Biochemist: The target is 3-deoxy-D-manno-octulosonate 8-phosphate phosphatase from Ignavibacteria, with this sequence: MKSDFLNKLKEIKLFLFDLDGVLISKNSIKTTESESQFLLQLRMACEEFLQHDAKLGIVTASNDSLIVKIKENSKCVMLSDSINKVKMVDDYLKHDTISYKQVMYIGDDILDIPLLQKVGISGVPKDGRREVKRVVNFITKSSSGEVLPEIIDYLKQTKK

The starting design is a minibinder of 94 residues: SKKYSVTLDIKKAKKIVESFSKDAREVFDLHLAALNKAKKAAGEDADVYEMEVDEEDYEDLVAYYASGTEEDLVRYISLLLYLQKDKLIEKAAQ

In silico complex, binder last:
Amino acid sequence: MKSDFLNKLKEIKLFLFDLDGVLISKNSIKTTESESQFLLQLRMACEEFLQHDAKLGIVTASNDSLIVKIKENSKCVMLSDSINKVKMVDDYLKHDTISYKQVMYIGDDILDIPLLQKVGISGVPKDGRREVKRVVNFITKSSSGEVLPEIIDYLKQTKK
Amino acid sequence: SKKYSVTLDIKKAKKIVESFSKDAREVFDLHLAALNKAKKAAGEDADVYEMEVDEEDYEDLVAYYASGTEEDLVRYISLLLYLQKDKLIEKAAQ
């Protein structure tokens, strides 16, 4: 990993991710076992981010039963139920001392572009859309569904 | 590589979006504002654009339109606005 990226990563206090097509693969088959594994992964990840003086959050247009389960089973920041992701993040940041420069966002959709263009670090999964790849700071080595462990590994590398 | 011709009519897009939810209208406004900034920088004042898009973008546009949901129609319009903004930014850089 390049040292310039890790130096920028140290400044991030809020790590935001789209859900569908980023934290989970868009066409994955949902089972009780796969949901339980995902919810456990999120709970553990939230603790890992807190250990690095940071917050893990999800920004999604969705408002299905998985969103409810995430809220019940993790301490993640959850911004949901609107396709206007910029407004949701704007509203959240008004209640915190975090600026956009201290936000990382990973998205994969044309509707993500306005938010991606406001954050301090912007990213897209390896299998994300071409027009999104043109506007972001970096492309993950992992495909959708596999992004979170990669980001946590980078976060751990910032501690020496 | 293959190119496809598509049309962006900003006045028609505004009319269509008027019937959408508030959140969808706000997303449209964000993409339109970015295009308007690029138009000003390029000295451009048109409301209708014929655009050449590659096959990947064309397939996305077709899929969004065929889906017909409000969210996918917002994606359709947003992608057109984004692509035209990108072309204007390239033109202004010449």

Structural biologist: Every structure and binding outcome we discuss is a computational prediction, not a measurement.

Biochemist: The first candidate puts Asp23Trp and Leu79Tyr into the binder. How does it fare?

Structural biologist: Predicted affinity decreases sharply, so the start remains the incumbent. There, Asp23 on binder helix 2 hydrogen-bonds to target Ser82, and Leu79 on helix 4 rests against target Ile110. The candidate cannot be placed reliably on the target. Bulky aromatics may crowd these sites, but neither substitution can be blamed alone.

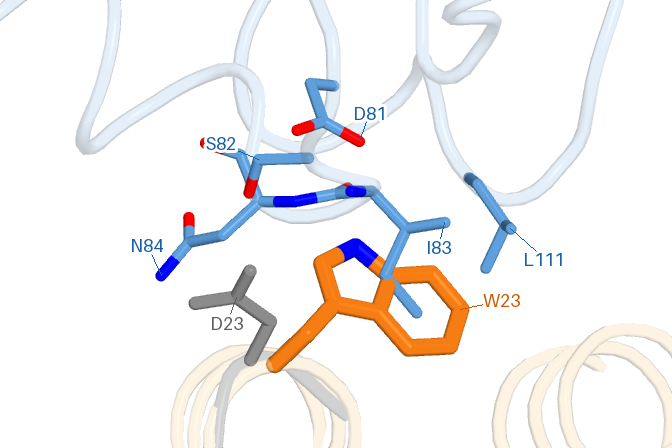
Asp23Trp is overlaid on the starting pose near target Ser82, Ile83 and Asn84, with the old side chain gray, the new one orange and target residues blue. Each close-up shows one of several predicted models, with close polar atoms joined by dashes; the description keeps to bonds found in a majority of the models.

Biochemist: What about Val74Leu, on helix 4?

Structural biologist: It brings a large predicted gain and becomes the incumbent. Valine only grazes target Ile83 and Leu111, whereas leucine packs against Leu111. The extra carbon probably lets the side chain reach this hydrophobic patch and shield it from water.

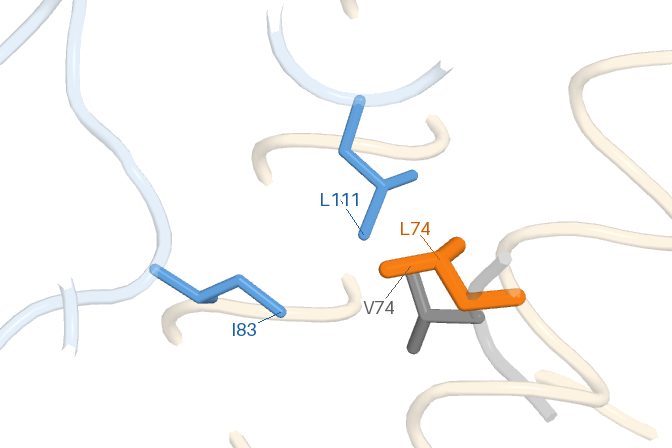
Val74Leu is shown beside target Ile83 and Leu111.

Biochemist: And Glu26Thr on helix 2 with Arg75Gln on helix 4?

Structural biologist: Predicted affinity is lower, and both are dropped. The short threonine loses glutamate's hydrogen bond to target Asn84. Glutamine keeps arginine's contact with target Leu111 but gives up Ile110 and the salt bridge to Asp109. Other contacts rearrange, with binder Tyr64 moving its hydrogen bond from target Arg129 to Asp109, apparently without making up the difference. Either substitution could be responsible.

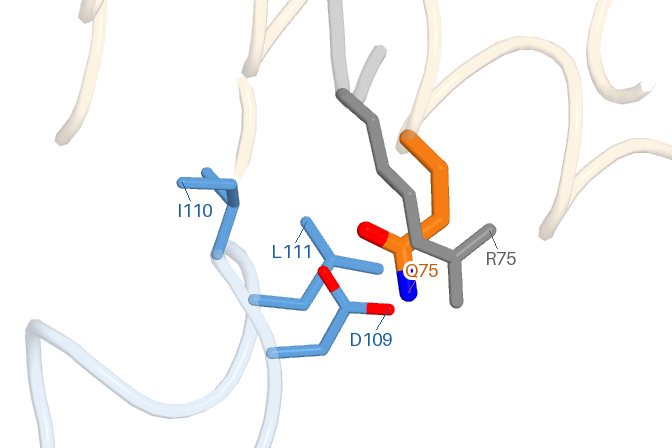
Arg75Gln is shown with target Asp109, Ile110 and Leu111.

Biochemist: How do Leu73Gln and Leu79Asp, both on helix 4, compare with the incumbent?

Structural biologist: Predicted affinity is about the same, so the incumbent stays. Position 73 has no stable contact with the target either way. Binder Leu79 lies against target Ile110 and Glu131; aspartate keeps the former contact but puts a negative charge near the glutamate. New contacts, including a hydrogen bond from binder Lys85 to target Gln117, may offset that repulsion.

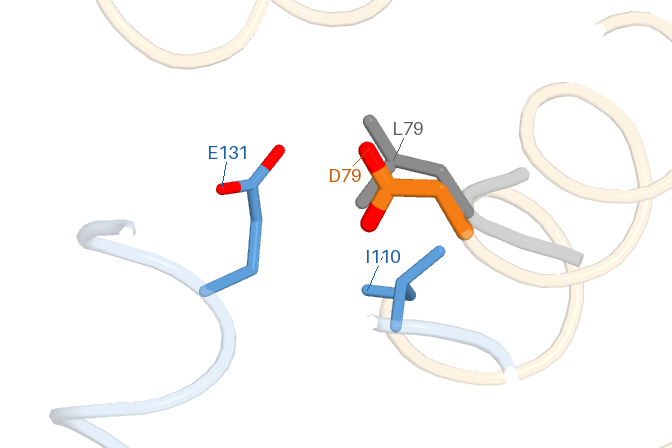
Leu79Asp appears with target Ile110 and Glu131.

Biochemist: What does Leu79Val do at that position?

Structural biologist: It gives a predicted loss, and leucine stays. Valine still meets target Ile110 but no longer reaches Glu131, while binder His31 gains a hydrogen bond to the target's Ile110 backbone. Aspartate also gives up packing against Glu131, so the contacts alone don't explain the loss. Valine's branching next to the backbone may fit poorly here.

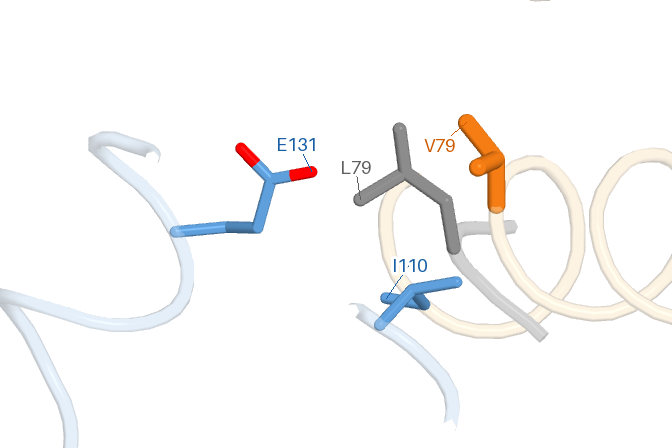
Leu79Val is drawn beside target Ile110 and Glu131.

Biochemist: What happens with His31Met on helix 2 and Tyr64Trp on helix 3?

Structural biologist: Predicted affinity increases, and both join Leu74 in the incumbent. Methionine rests on target Pro114 as histidine does, and its flexible, nonpolar chain may suit that ring better. Tryptophan trades tyrosine's hydrogen bond to target Arg129 for a light touch. Meanwhile binder Asp57 gains a salt bridge to Arg129, and binder Asp60 no longer sits near the like charge of target Glu131. The credit can't be divided between the substitutions.

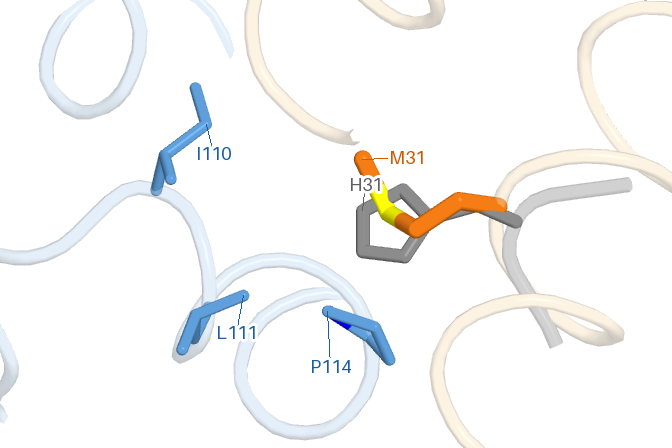
His31Met is shown with target Ile110, Leu111 and Pro114.

Biochemist: How about Asp23Leu with Tyr82Phe?

Structural biologist: The candidate is level by the score and isn't kept. In the incumbent, Asp23 hydrogen-bonds to target Ser82, touches Asn84 and pairs with Lys87; leucine simply packs against Ser82 and Asn84. On binder helix 4, phenylalanine loses target Ile110 and, lacking a hydroxyl, the hydrogen bond to the Glu131 backbone. Its ring still meets target Ile113, Glu131 and Val135, suggesting that packing can largely sustain these sites.

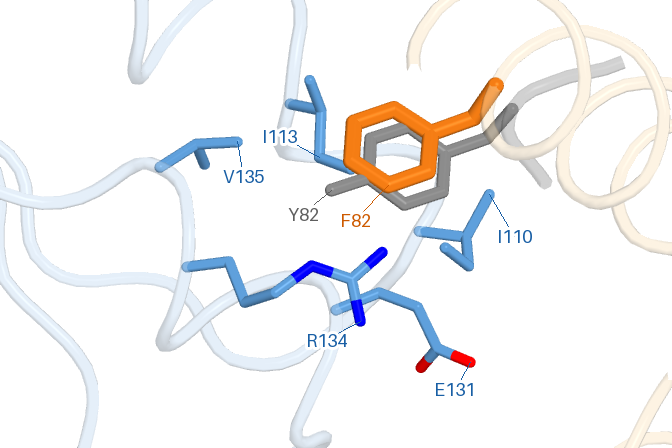
Tyr82Phe is shown among target Ile110, Ile113, Glu131, Arg134 and Val135.

Biochemist: And Leu79Lys on its own?

Structural biologist: Predicted affinity is essentially unchanged, so leucine remains. Lysine keeps the contact with target Ile110 and forms a salt bridge with Glu131, but it also approaches the positive Arg129, which loses its bridge to binder Asp57. The electrostatic benefits and costs may cancel.

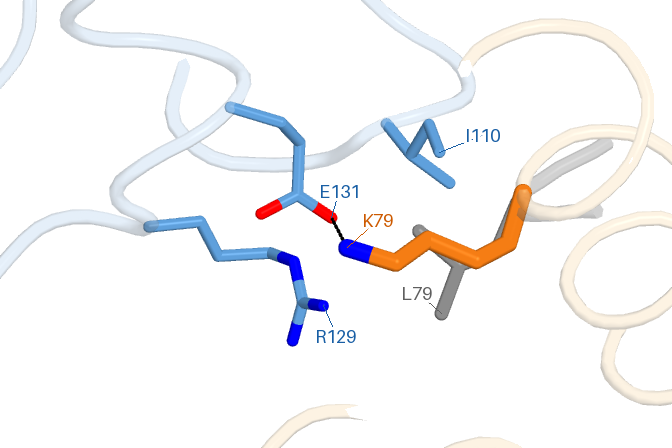
Leu79Lys appears with target Ile110, Arg129 and Glu131.

Biochemist: What comes of Ala24Ser and Glu26Arg, on helix 2?

Structural biologist: That candidate is inferior by the score and is set aside. Serine, like alanine, only brushes target Ile83. Arginine loses the hydrogen bond to target Asn84, and binder Asp23 loses its salt bridge to target Lys87. Reversing a charge near that lysine is a plausible cause, though the serine could contribute.

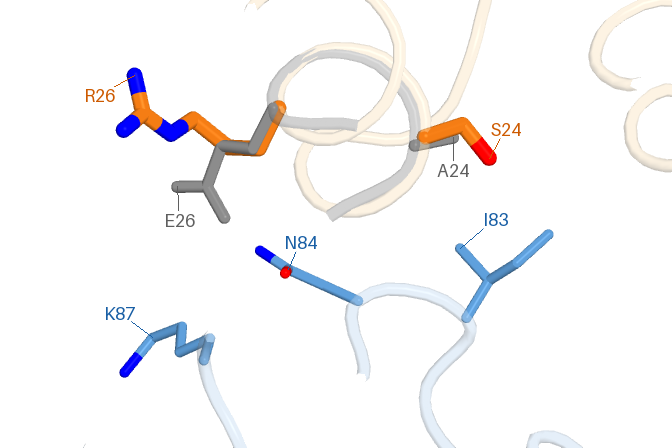
Glu26Arg and Ala24Ser are shown with target Ile83, Asn84 and Lys87.

Biochemist: Suppose the pair is Glu26Gln and Leu83Met?

Structural biologist: Predicted affinity holds steady, and the incumbent stands. Glutamine has glutamate's length and preserves the hydrogen bond to target Asn84, which suggests that a negative charge is dispensable here. On helix 4, binder Leu83 has only a glancing contact with target Glu131, and methionine makes no lasting contact.

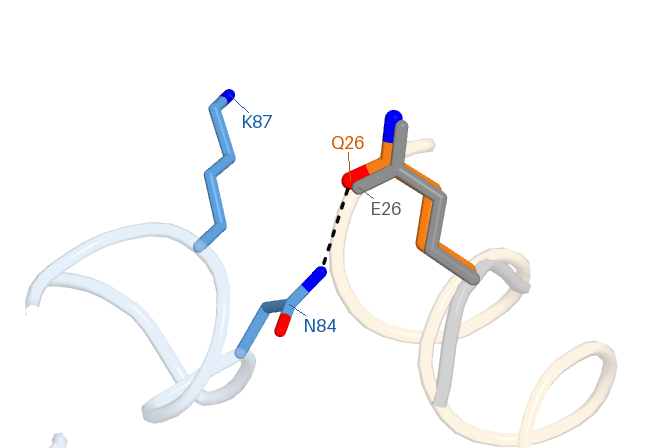
Glu26Gln is drawn with target Asn84 and Lys87.

Biochemist: How does Glu26Tyr with Glu71Leu fare?

Structural biologist: Predicted affinity decreases, so neither carries forward. Tyrosine leans on target Asn84 without the hydrogen bond. On helix 4, Leu71 meets target Ile83 as glutamate does, but binder Leu74 loses its own contact with Ile83 while binder Glu70 gains one. The bridge from binder Asp23 to target Lys87 also disappears. The cost could come from either site.

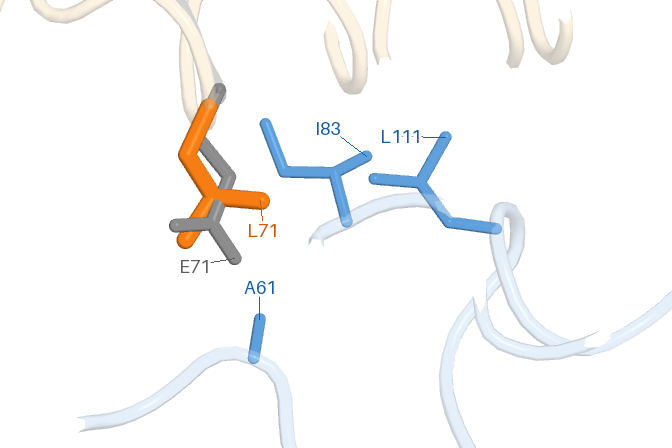
Glu71Leu is shown near target Ala61, Ile83 and Leu111.

Biochemist: And Ile10Leu with Glu71Ser?

Structural biologist: There is no clear predicted change, and neither is kept. Position 10, on binder helix 1, makes no steady target contact with either side chain. Serine reduces glutamate's packing against target Ile83 to light touches on Ile83 and Leu111, so that packing seems to contribute little.

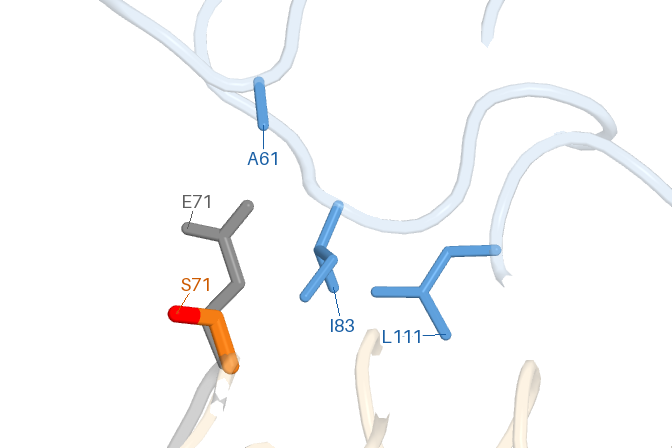
Glu71Ser is shown near target Ala61, Ile83 and Leu111.

Biochemist: What about Asp54Asn, in a loop, with Glu90Trp on helix 4?

Structural biologist: Predicted affinity is similar, leaving the incumbent in place. Binder Asp54 forms a salt bridge with target Arg130, and binder Glu90 with target Arg134. Asparagine only skims Arg130, and tryptophan finds no stable partner. Perhaps those bridges are worth little because water competes well for their charges.

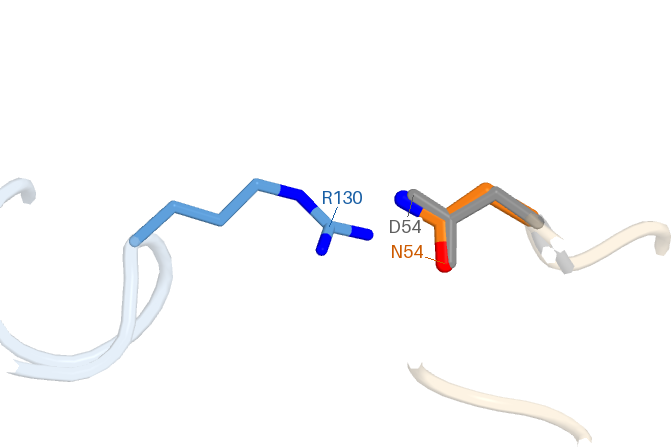
Asp54Asn appears beside target Arg130.

Biochemist: What is the result of Asp23Ser with Asp60Gly?

Structural biologist: A predicted loss, so both aspartates stay. Serine gives up the hydrogen bond to target Ser82 and the salt bridge to Lys87, keeping only faint contacts. Glycine removes the bridge to target Arg129 and may also loosen binder helix 3. Binder Leu74 loses target Ile83 as well. Unlike leucine at position 23, serine offers little packing in return, but its effect can't be separated from glycine's.

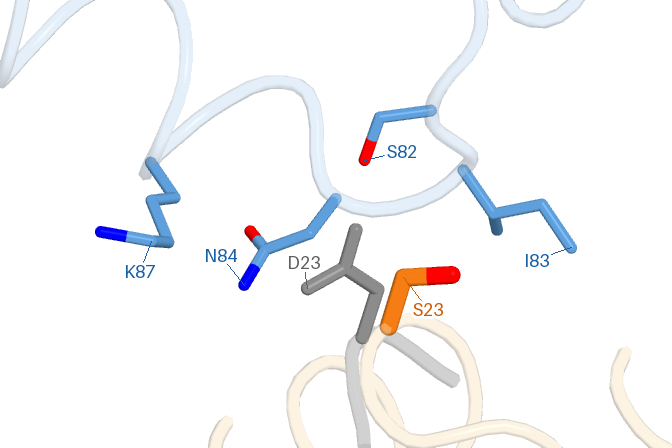
Asp23Ser is shown with target Ser82, Ile83, Asn84 and Lys87.

Biochemist: How do Asp57Gln on helix 3 and Asp86Met on helix 4 perform?

Structural biologist: Predicted affinity is higher, making this the new incumbent. Binder Asp57 bridges to target Arg129 and Arg130 but sits near the negative Glu131; neutral glutamine hydrogen-bonds to that glutamate instead. Methionine exchanges the salt bridge to target Arg134 for a slight touch. Turning a repulsion into a hydrogen bond may outweigh the lost bridges, although neither substitution is tested alone.

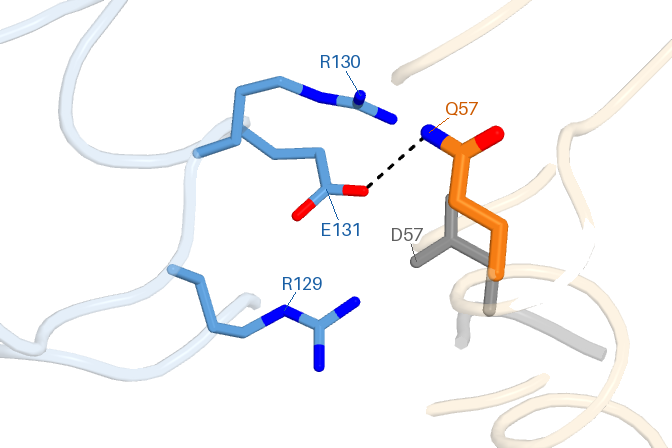
Asp57Gln is drawn with target Arg129, Arg130 and Glu131.

Biochemist: And Tyr4Lys on strand 1 with Val27Leu on helix 2?

Structural biologist: The candidate roughly ties by the score and is not adopted. Position 4 has no consistent target contact before or after. Binder Val27 lies against target Ile83 and Asn84, while leucine meets Asn84 and Pro114. Binder Arg75 and Ser78 pick up target Ile110, but binder Glu26 loses its bonds to target Asn84 and Lys87. Added packing may balance the lost polar contacts.

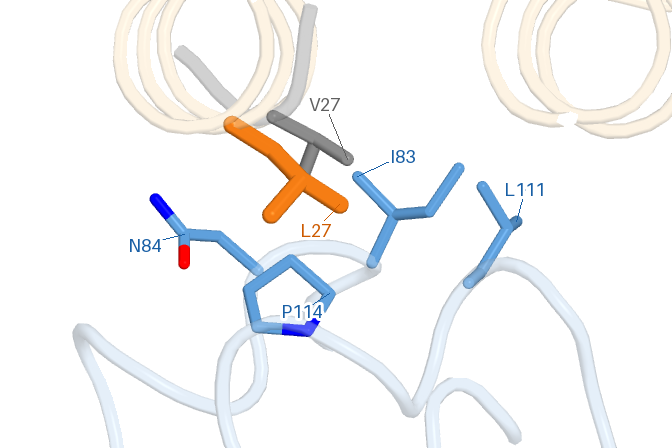
Val27Leu is shown among target Ile83, Asn84, Leu111 and Pro114.

Biochemist: What does Gln57Arg do?

Structural biologist: Predicted affinity hardly moves, so glutamine stays. Arginine replaces the hydrogen bond to target Glu131 with a salt bridge and packs against both Glu131 and Arg130. However, it brings its positive charge close to Arg130, and binder Leu79 loses target Ile110, which may cancel the benefit.

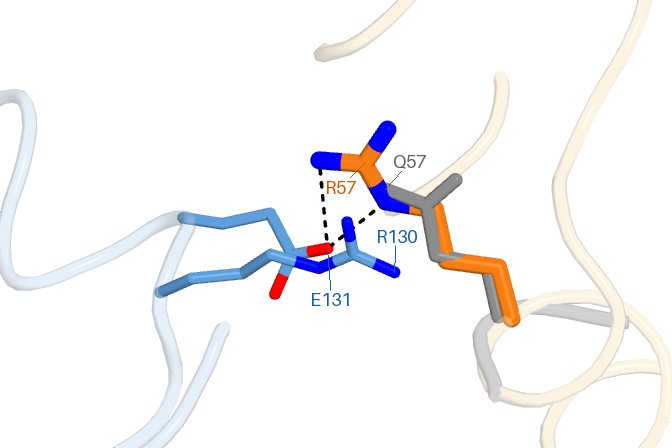
Gln57Arg appears with target Arg130 and Glu131.

Biochemist: Which design is best overall?

Structural biologist: The incumbent carrying Val74Leu, His31Met, Tyr64Trp, Asp57Gln and Asp86Met. Its predicted affinity is far higher than the start's, and its interface is modelled with confidence. Its sequence is: SKKYSVTLDIKKAKKIVESFSKDAREVFDLMLAALNKAKKAAGEDADVYEMEVDEEQYEDLVAWYASGTEEDLLRYISLLLYLQKMKLIEKAAQ

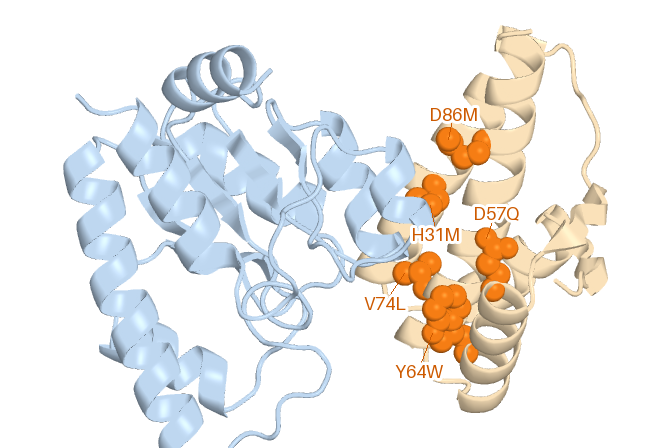
The whole final complex shows the target in pale blue and the binder in pale orange, with side chains that differ from the start as orange spheres.

Biochemist: So what does this target want from a binder?

Structural biologist: The predictions favor nonpolar side chains that reach its hydrophobic surface. The clearest case is binder Leu74 against target Ile83 and Leu111. Binder Val27, Leu30 and Met31 cover target Ile83, Val86 and Pro114, and an aromatic ring at binder position 82 meets target Ile113. Met31 is supported only together with Trp64, which ends up against target Arg129. At binder position 79, by target Ile110, leucine or lysine is preferred to valine.

Around that packing, they favor keeping binder Glu26 or Gln26 for target Asn84, binder Arg75 for target Asp109, and binder Asp23 and Asp60 for target Lys87 and Arg129, though this evidence comes from paired substitutions and leucine is tolerated at 23. Facing the mixed charges of target Arg129, Arg130 and Glu131, they favor Gln57, introduced with Met86, over aspartate, while arginine does about as well. Extra salt bridges are no sure route to higher predicted affinity. The predictions disfavor large aromatics at binder positions 23 and 79 together, and the combinations that put threonine, arginine or tyrosine at 26 or trim both 23 and 60 to very small residues.